Q: What surface does this minibinder cover on its target, the bleomycin resistance protein from Pseudomonadota?

The target sequence is: MNSVDQAKSMARKLRSALAKGDKDISHSEALELVANTLGYSDWNTASAKLEGAVSNAISFGKICPIIRIFDEAKAREFYCGFLGFEVAFEHRHEKQLPLYMGVERAGALLHLTEHHGDASPGSNVFLPTQKIRMFHKELSDKQYSFGRPDLEELPWGLQIQVHDPFGNRIRFCEQVS

The starting binder is: SAERLWKKLLVKQLTILFLRHPEVTERDLEKLVRILLRLAKAGKLSEHNFARGARRFERENFN

The two are predicted to dock like this:
């Protein structure tokens, strides 16, 4: 919780969830209790500290997984042909040297690397997904040799797990709401 | 008071879940509320029991 706006948003969500359980708390009570959980004595102290940190705080953008690949043609077939990602950039100093490539789709960016030091094989990536039933139909309608992935019903949502040609996995998951 | 205590303990565990999993939905929070309220009704209104209940919920839903 790194901002006053985030803390207020959290307090609203907690109030909504408590109301569904027939437990009502005021907005100010929610803010005070959130402040206490964050380690502050009261909301005025919490908001002053959070407000003062905004302009100088370190922030991070979206995480981009780096995935180990071993063959450019197989990687393009799987990530671009099968999964429908598009190449955002590619870098190779000379033809015989390792490829480093970015692929993107629908707000997700993955880096694919032939450089042995950048990533180990056997990685797994969890990718929150919307409209996963549409995505499942798209993959099922394609005639690639990667098989037809199952749409799994799990306690936390619907999931499609795919296996690339190099031992890596991606779990696309639409959370139950 | 007991009402103040349940509010404090309940909000604490909901906040911790949100901090650990920022993508949690309101439905997830509603489920945890129901679990913790059941613990309170069973005479287990304590920080230890609420924390255990919340961590079990977390393991089962965000593993």
């Amino acid at each position: 919780m790194n901002s006053v706006d985030q803390a207020k948003s959290m307090a609203r969500k907690l109030r909504s969830a408590l109301a569904k359980g027939d437990k009502d708390i005021s907005h100010s009570e929610a803010l005070e209790l959130v402040a206490n959980t964050l380690g502050y004595s009261d909301w005025n102290t919490a908001s002053a500290k959070l407000e003062g940190a905004v302009s100088n705080a370190i922030s991070f953008g979206k995480i981009c997984p780096i995935i180990r690949i071993f063959d450019e043609a197989k990687a393009r077939e799987f990530y671009c042909g099968f999964l429908g990602f598009e190449v955002a950039f590619e870098h190779r100093h000379e033809k015989q040297l390792p490829l480093y490539m970015g692929v993107e789709r629908a707000g997700a960016l993955l880096h694919l690397t032939e450089h042995h030091g950048d990533a180990s094989p056997g990685s797994n990536v969890f990718l929150p997904t919307q409209k996963i039933r549409m995505f499942h139909k798209e993959l099922s309608d394609k005639q690639y040799s990667f098989g037809r992935p199952d749409l799994e019903e799990l306690p936390w949502g619907l999931q499609i797990q795919v296996h690339d040609p190099f031992g890596n996995r991606i779990r696309f998951c639409e959370q139950v709401s | 008071s007991a009402e103040r205590l349940w509010k404090k303990l309940l909000v604490k565990q909901l906040t911790i879940l949100f901090l650990r999993h920022p993508e949690v939905t309101e439905r997830d929070l509603e489920k945890l509320v129901r679990i913790l309220l059941r613990l309170a009704k069973a005479g287990k209104l304590s920080e230890h029991n609420f924390a255990r209940g919340a961590r079990r919920f977390e393991r089962e839903n965000f593993n």

A: It covers a mostly helical patch, where leucines and other nonpolar residues lie alongside several lysines. The binder meets it with its first two helices. All structures and effects on binding described here are computed, not measured.

Q: With the starting binder as the template, what comes of leucine 14 to proline, glutamate 23 to aspartate and glutamate 60 to alanine?

A: This design is predicted to bind much more weakly. Binder Leu14 originally rests against target Leu14 and Leu18, while the other two positions have no steady contact. The variant cannot be placed reliably. Proline probably disrupts helix 1, though its effect is not isolated.

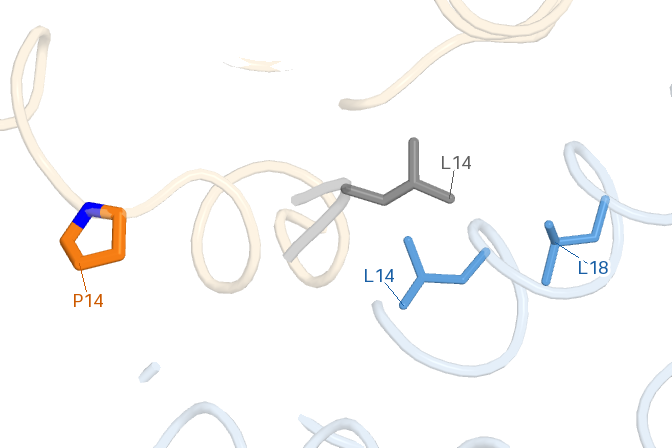
Leucine 14 to proline is overlaid on the template's pose, with the old side chain gray, the new one orange, and target Leu14 and Leu18 blue. The close-ups each come from a single predicted structure, whose polar contacts are dashed; the text counts only contacts that most of the models share.

Q: What about lysine 12 to phenylalanine, leucine 19 to isoleucine and leucine 37 to methionine?

A: They are expected to reduce affinity. In the template, Lys12 grazes target Thr37, Leu19 meets target Met1 and Leu38, and Leu37 lies against target Lys23. Without a dependable model of the new complex, the cause stays open.

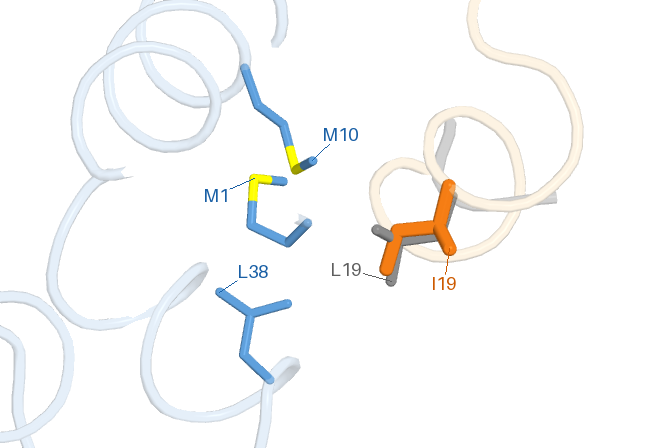
Leucine 19 to isoleucine is shown with target Met1, Met10 and Leu38.

Q: And glutamate 60 to aspartate alone?

A: Predicted affinity is about the same, and the template stays. Neither residue makes steady contact from helix 3, so shortening the side chain while keeping its charge plausibly matters little.

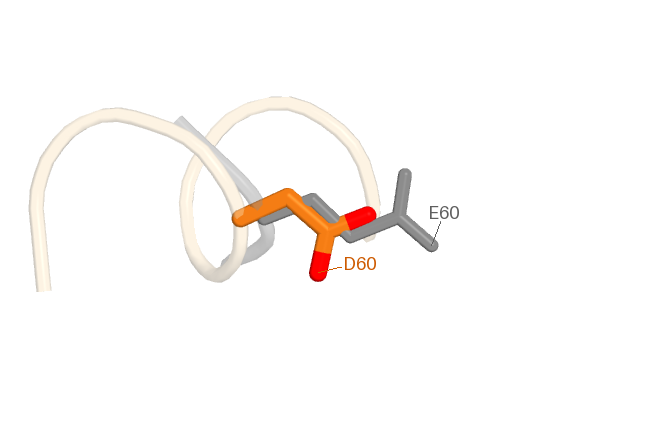
Glutamate 60 to aspartate is shown, with no target residue near enough to draw.

Q: What does leucine 29 to valine do?

A: It is predicted to destabilize the complex. Leu29, on binder helix 2, leans on target Lys13, whose long hydrocarbon stem offers a nonpolar surface. The variant's placement is uncertain, but valine is shorter and less suited to helices, and either could explain the loss.

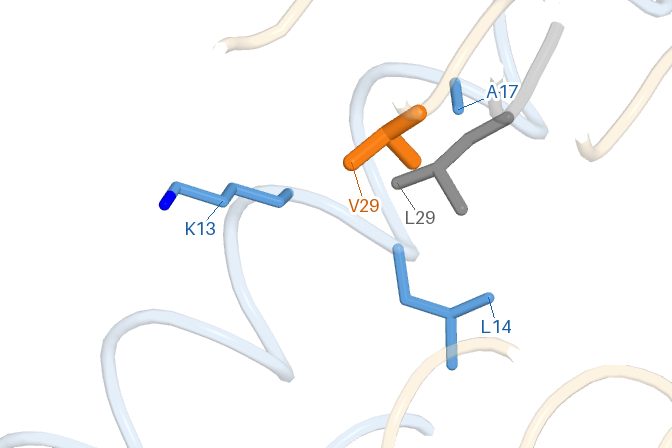
Leucine 29 to valine appears beside target Lys13, Leu14 and Ala17.

Q: How about tryptophan 6 to phenylalanine with lysine 8 to arginine?

A: The design is predicted to bind more weakly. On the template's helix 1, Trp6 contacts target Lys23 and Lys8 contacts target Leu33. Both mutations are conservative, and no trustworthy arrangement emerges to explain the result.

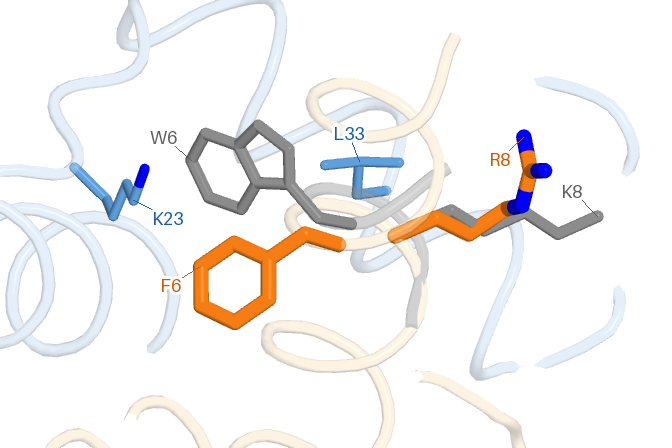
Tryptophan 6 to phenylalanine and lysine 8 to arginine are drawn with target Lys23 and Leu33.

Q: And arginine 4 to lysine with leucine 37 to phenylalanine?

A: This pair is expected to reduce affinity. Binder Arg4 has no steady partner, whereas Leu37 touches target Lys23. A rigid ring may fit poorly there, but the new contacts are unresolved and either mutation could contribute.

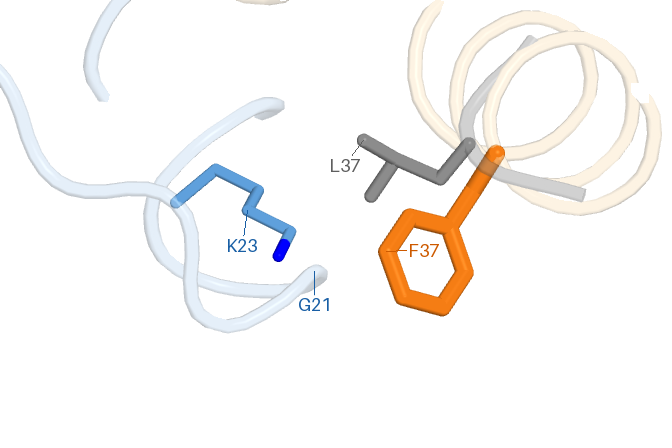
Leucine 37 to phenylalanine is shown near target Gly21 and Lys23.

Q: What happens with leucine 19 to phenylalanine?

A: Weaker binding is predicted. Binder Leu19 fits against target Met1 and Leu38, and the variant has no well-defined binding position. Since phenylalanine is also hydrophobic, size or shape seems to matter here.

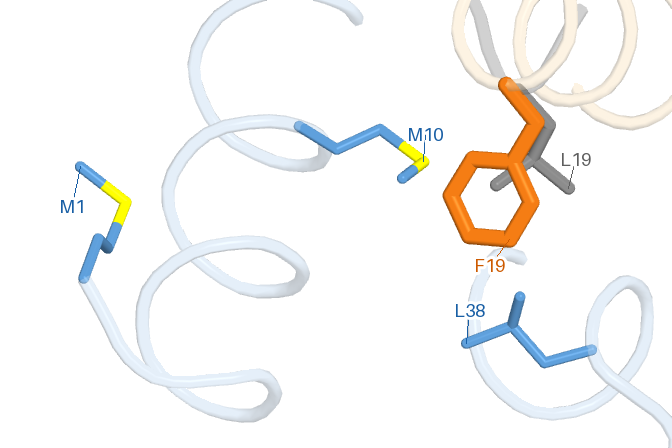
Leucine 19 to phenylalanine appears with target Met1, Met10 and Leu38.

Q: What about lysine 7 to methionine and glutamate 26 to tyrosine?

A: Together they are predicted to destabilize the complex. Binder Lys7 touches target Ile25 and forms a salt bridge with target Glu29, while binder Glu26 hydrogen-bonds to target Ser16. Methionine cannot form that bridge and tyrosine may disturb the hydrogen bond, but the model is too uncertain to say whether either matters.

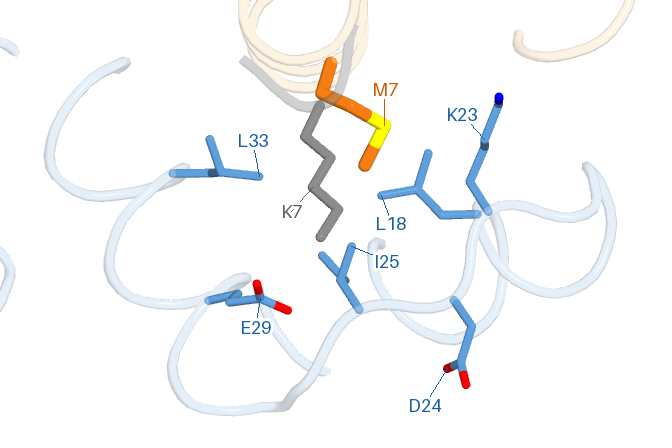
Lysine 7 to methionine is shown among target residues including Ile25 and Glu29.

Q: And lysine 8 to arginine with phenylalanine 18 to methionine?

A: This design is predicted to bind much more tightly, and it becomes the template. On helix 1, Phe18 meets only target Met10, whereas Met18 also reaches target Lys13 and Leu14. Binder Val11 gains contact with target Leu14, while Arg8 only brushes target Leu33. The contacts suggest that flexible methionine follows this surface better than a flat ring, although neither mutation is seen alone.

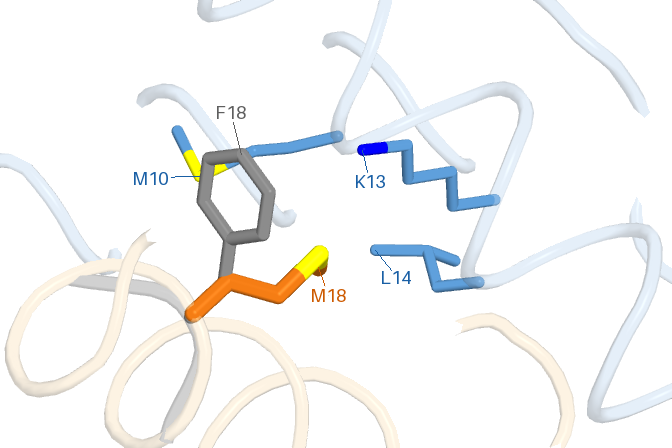
Phenylalanine 18 to methionine is shown with target Met10, Lys13 and Leu14, the old binder overlaid on the new pose.

Q: What does leucine 14 to glycine do?

A: It is expected to enhance affinity and is carried forward. Glycine gives up the leucine's packing against target Leu14 and Leu18, keeping just a faint touch on the former. However, binder Trp6 now reaches target Leu18, and binder Val11 reaches target Val34. Glycine usually costs helix stability, so removing bulk may compensate by letting its neighbours settle against the target.

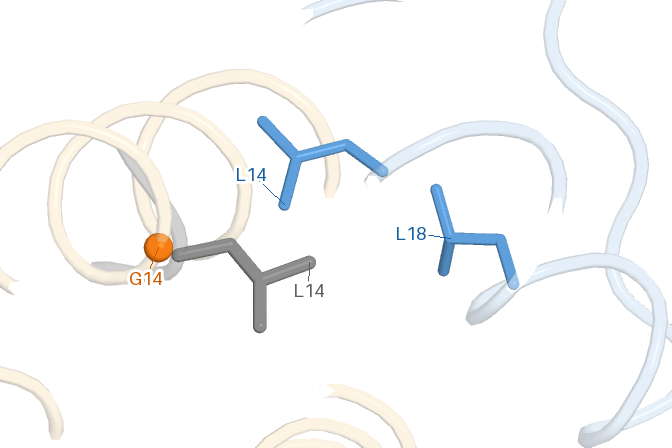
Binder leucine 14 to glycine is drawn opposite target Leu14 and Leu18.

Q: How about valine 11 to phenylalanine with glycine 14 to valine?

A: The pair is predicted to destabilize the complex greatly. Val11 contacts target Leu33 and Val34, and Phe11 adds target Leu14, Leu18, Ile25 and Ala30. Val14 also presses on target Leu14. Yet binder Arg8, Leu19 and Glu26 lose their packing against target Leu33, Leu38 and Lys13, respectively. Extra bulk in the middle may lever other parts of the interface apart.

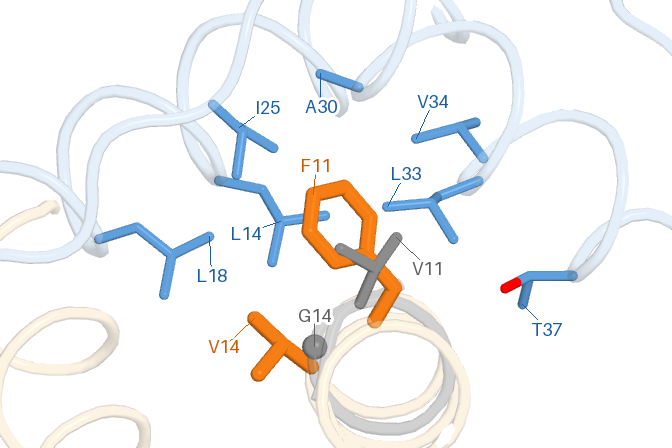
Valine 11 to phenylalanine and glycine 14 to valine face target residues including Leu14, Leu18, Leu33 and Val34.

Q: And valine 11 to isoleucine with valine 33 to phenylalanine?

A: Affinity is expected to stay roughly level, so the template is kept. Ile11 adds target Leu14 and Ile25 to valine's contacts. On helix 2, Phe33 keeps target Ala17 and Leu18 and adds Leu14. Elsewhere some contacts form, but binder Trp6 and Leu10 let go of target Leu18, so gains and losses may cancel.

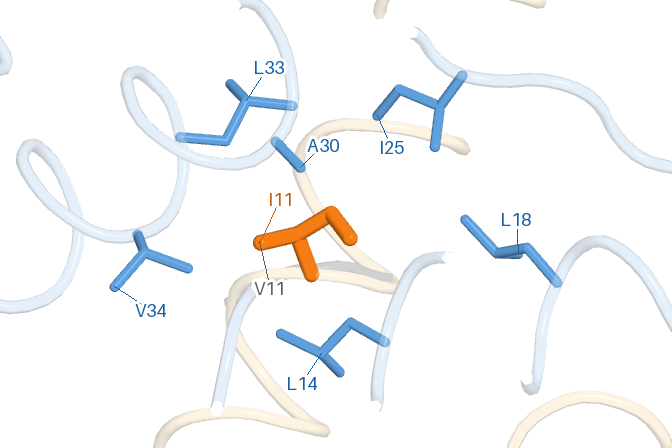
Valine 11 to isoleucine appears with target residues including Leu14, Ile25, Leu33 and Val34.

Q: What comes of tryptophan 6 to phenylalanine, lysine 7 to isoleucine and leucine 10 to alanine?

A: They are predicted to stabilize the complex, and all three join the template. Ile7 trades the salt bridge with target Glu29 for packing against Lys23 and Ile25 in the target's loop. Phe6 keeps target Lys23 but loses Leu18, which the smaller Ala10 now only skims. Binder Glu3 gains target Lys23 as binder Leu37 loses its hold there, and binder Leu29 gains target Leu14. Compact nonpolar side chains may seat helix 1 better, but their separate contributions are unknown.

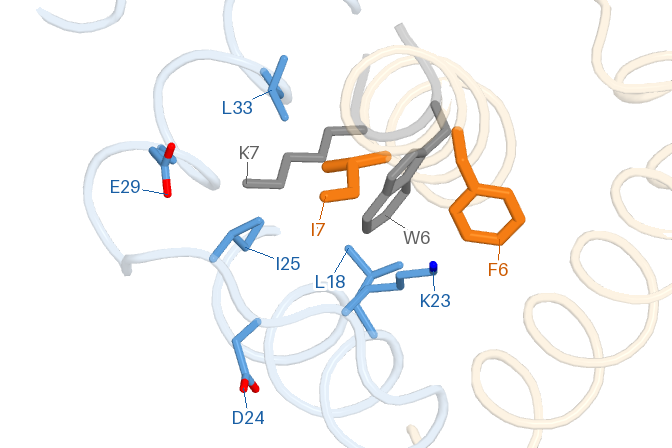
Lysine 7 to isoleucine and tryptophan 6 to phenylalanine are shown with target residues including Lys23, Ile25 and Glu29.

Q: What about lysine 12 to leucine, glutamate 26 to arginine and leucine 37 to valine?

A: These are expected to reduce affinity sharply. Glu26 lies against target Lys13 and hydrogen-bonds to target Ser16, whereas Arg26 merely rests on Ser16. Leu12 firms up the contact with target Thr37, and binder Val24 gains a backbone hydrogen bond to target Lys13. However, Val37 has no steady partner, and binder Arg8 and Val33 lose target Leu33 and Leu18. A positive charge near the target's lysines is one plausible cause.

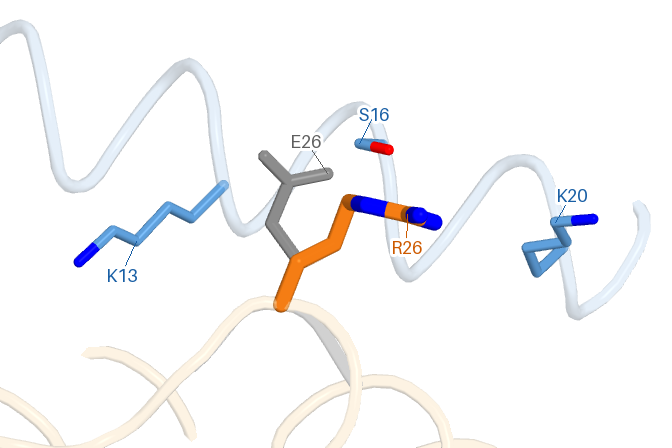
Glutamate 26 to arginine is drawn with target Lys13, Ser16 and Lys20, the old binder overlaid on the new pose.

Q: And isoleucine 7 to phenylalanine with methionine 18 to serine?

A: Far weaker binding is predicted, with no reliable geometry for the complex. Small, polar serine probably cannot replace Met18 against target Met10, Lys13 and Leu14. Phenylalanine may also crowd the spot where Ile7 meets target Lys23 and Ile25.

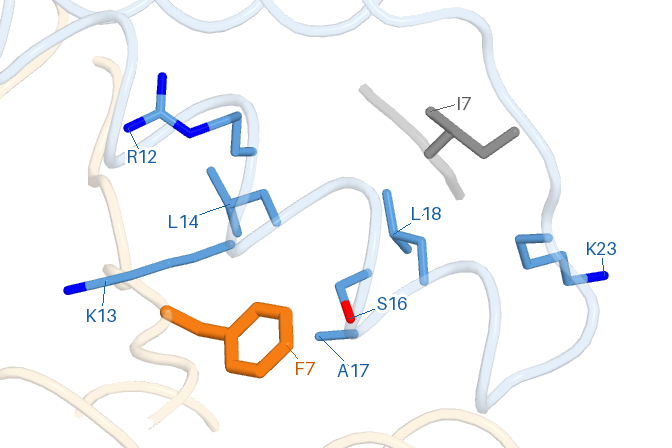
Isoleucine 7 to phenylalanine is overlaid on the template's pose, with target residues including Leu14, Leu18 and Lys23.

Q: How about phenylalanine 6 to tyrosine with leucine 19 to proline?

A: The design is predicted to bind much more weakly. In the template, Phe6 lies on target Lys23 and Leu19 on target Met10 and Leu38, while the variant's contacts cannot be assigned. Proline could distort helix 1 and remove that leucine's packing, though tyrosine's hydroxyl may contribute too.

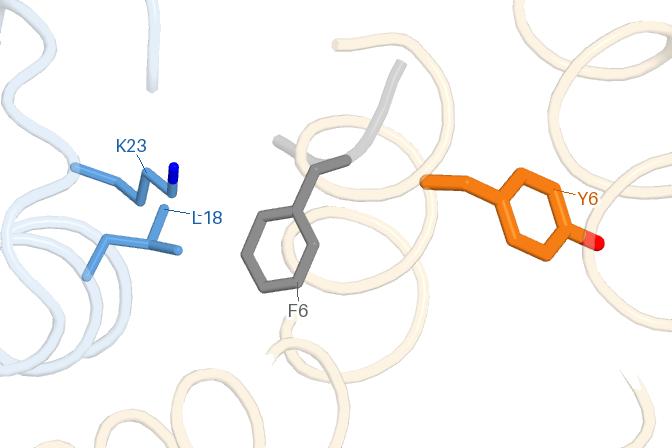
Phenylalanine 6 to tyrosine is overlaid on the template's pose, with target Leu18 and Lys23.

Q: Which design ranks best overall?

A: The current template does, and it is predicted to bind much more tightly than the start, with a confidently modelled interface. It carries tryptophan 6 to phenylalanine, lysine 7 to isoleucine, lysine 8 to arginine, leucine 10 to alanine, leucine 14 to glycine and phenylalanine 18 to methionine.

Its sequence is: SAERLFIRLAVKQGTILMLRHPEVTERDLEKLVRILLRLAKAGKLSEHNFARGARRFERENFN

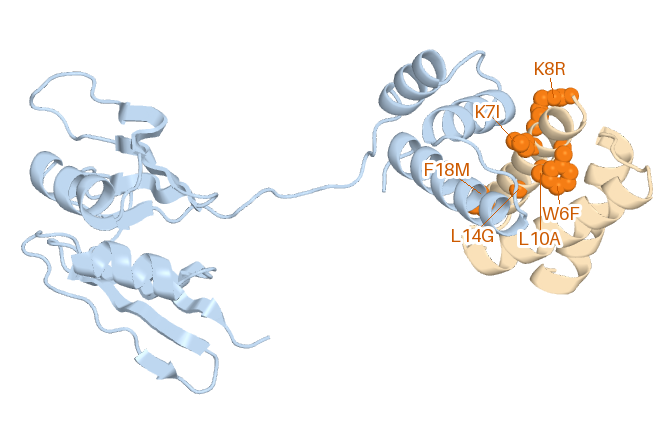
The whole complex shows the target in pale blue and the binder in pale orange, with side chains that differ from the start as orange spheres.

Q: So what does this target want from a binder?

A: The predictions favor a nonpolar face on helix 1 with little bulk at its centre. Binder Phe6 and Ile7 cover the target's loop, Val11 meets target Leu33 and Val34, and Ala10 and Gly14 stay small. Further along, Thr15, flexible Met18 and Leu19 gather around target Met10. On helix 2, they favor Glu26 beside target Lys13 and Ser16, and leucine over valine at position 29, while Glu30 and Val33 cover target Ala17.

They disfavor phenylalanine at binder position 19. On the evidence of combined mutations, they also disfavor proline in helix 1, added bulk at positions 11 and 14 together, and replacing Glu26. Context matters: Phe6 and Arg8 fare poorly as a pair in the starting binder, yet both belong to the best design. Overall, the predictions favor side chains sized to let both helices sit against the target, even when a larger residue would touch more of it.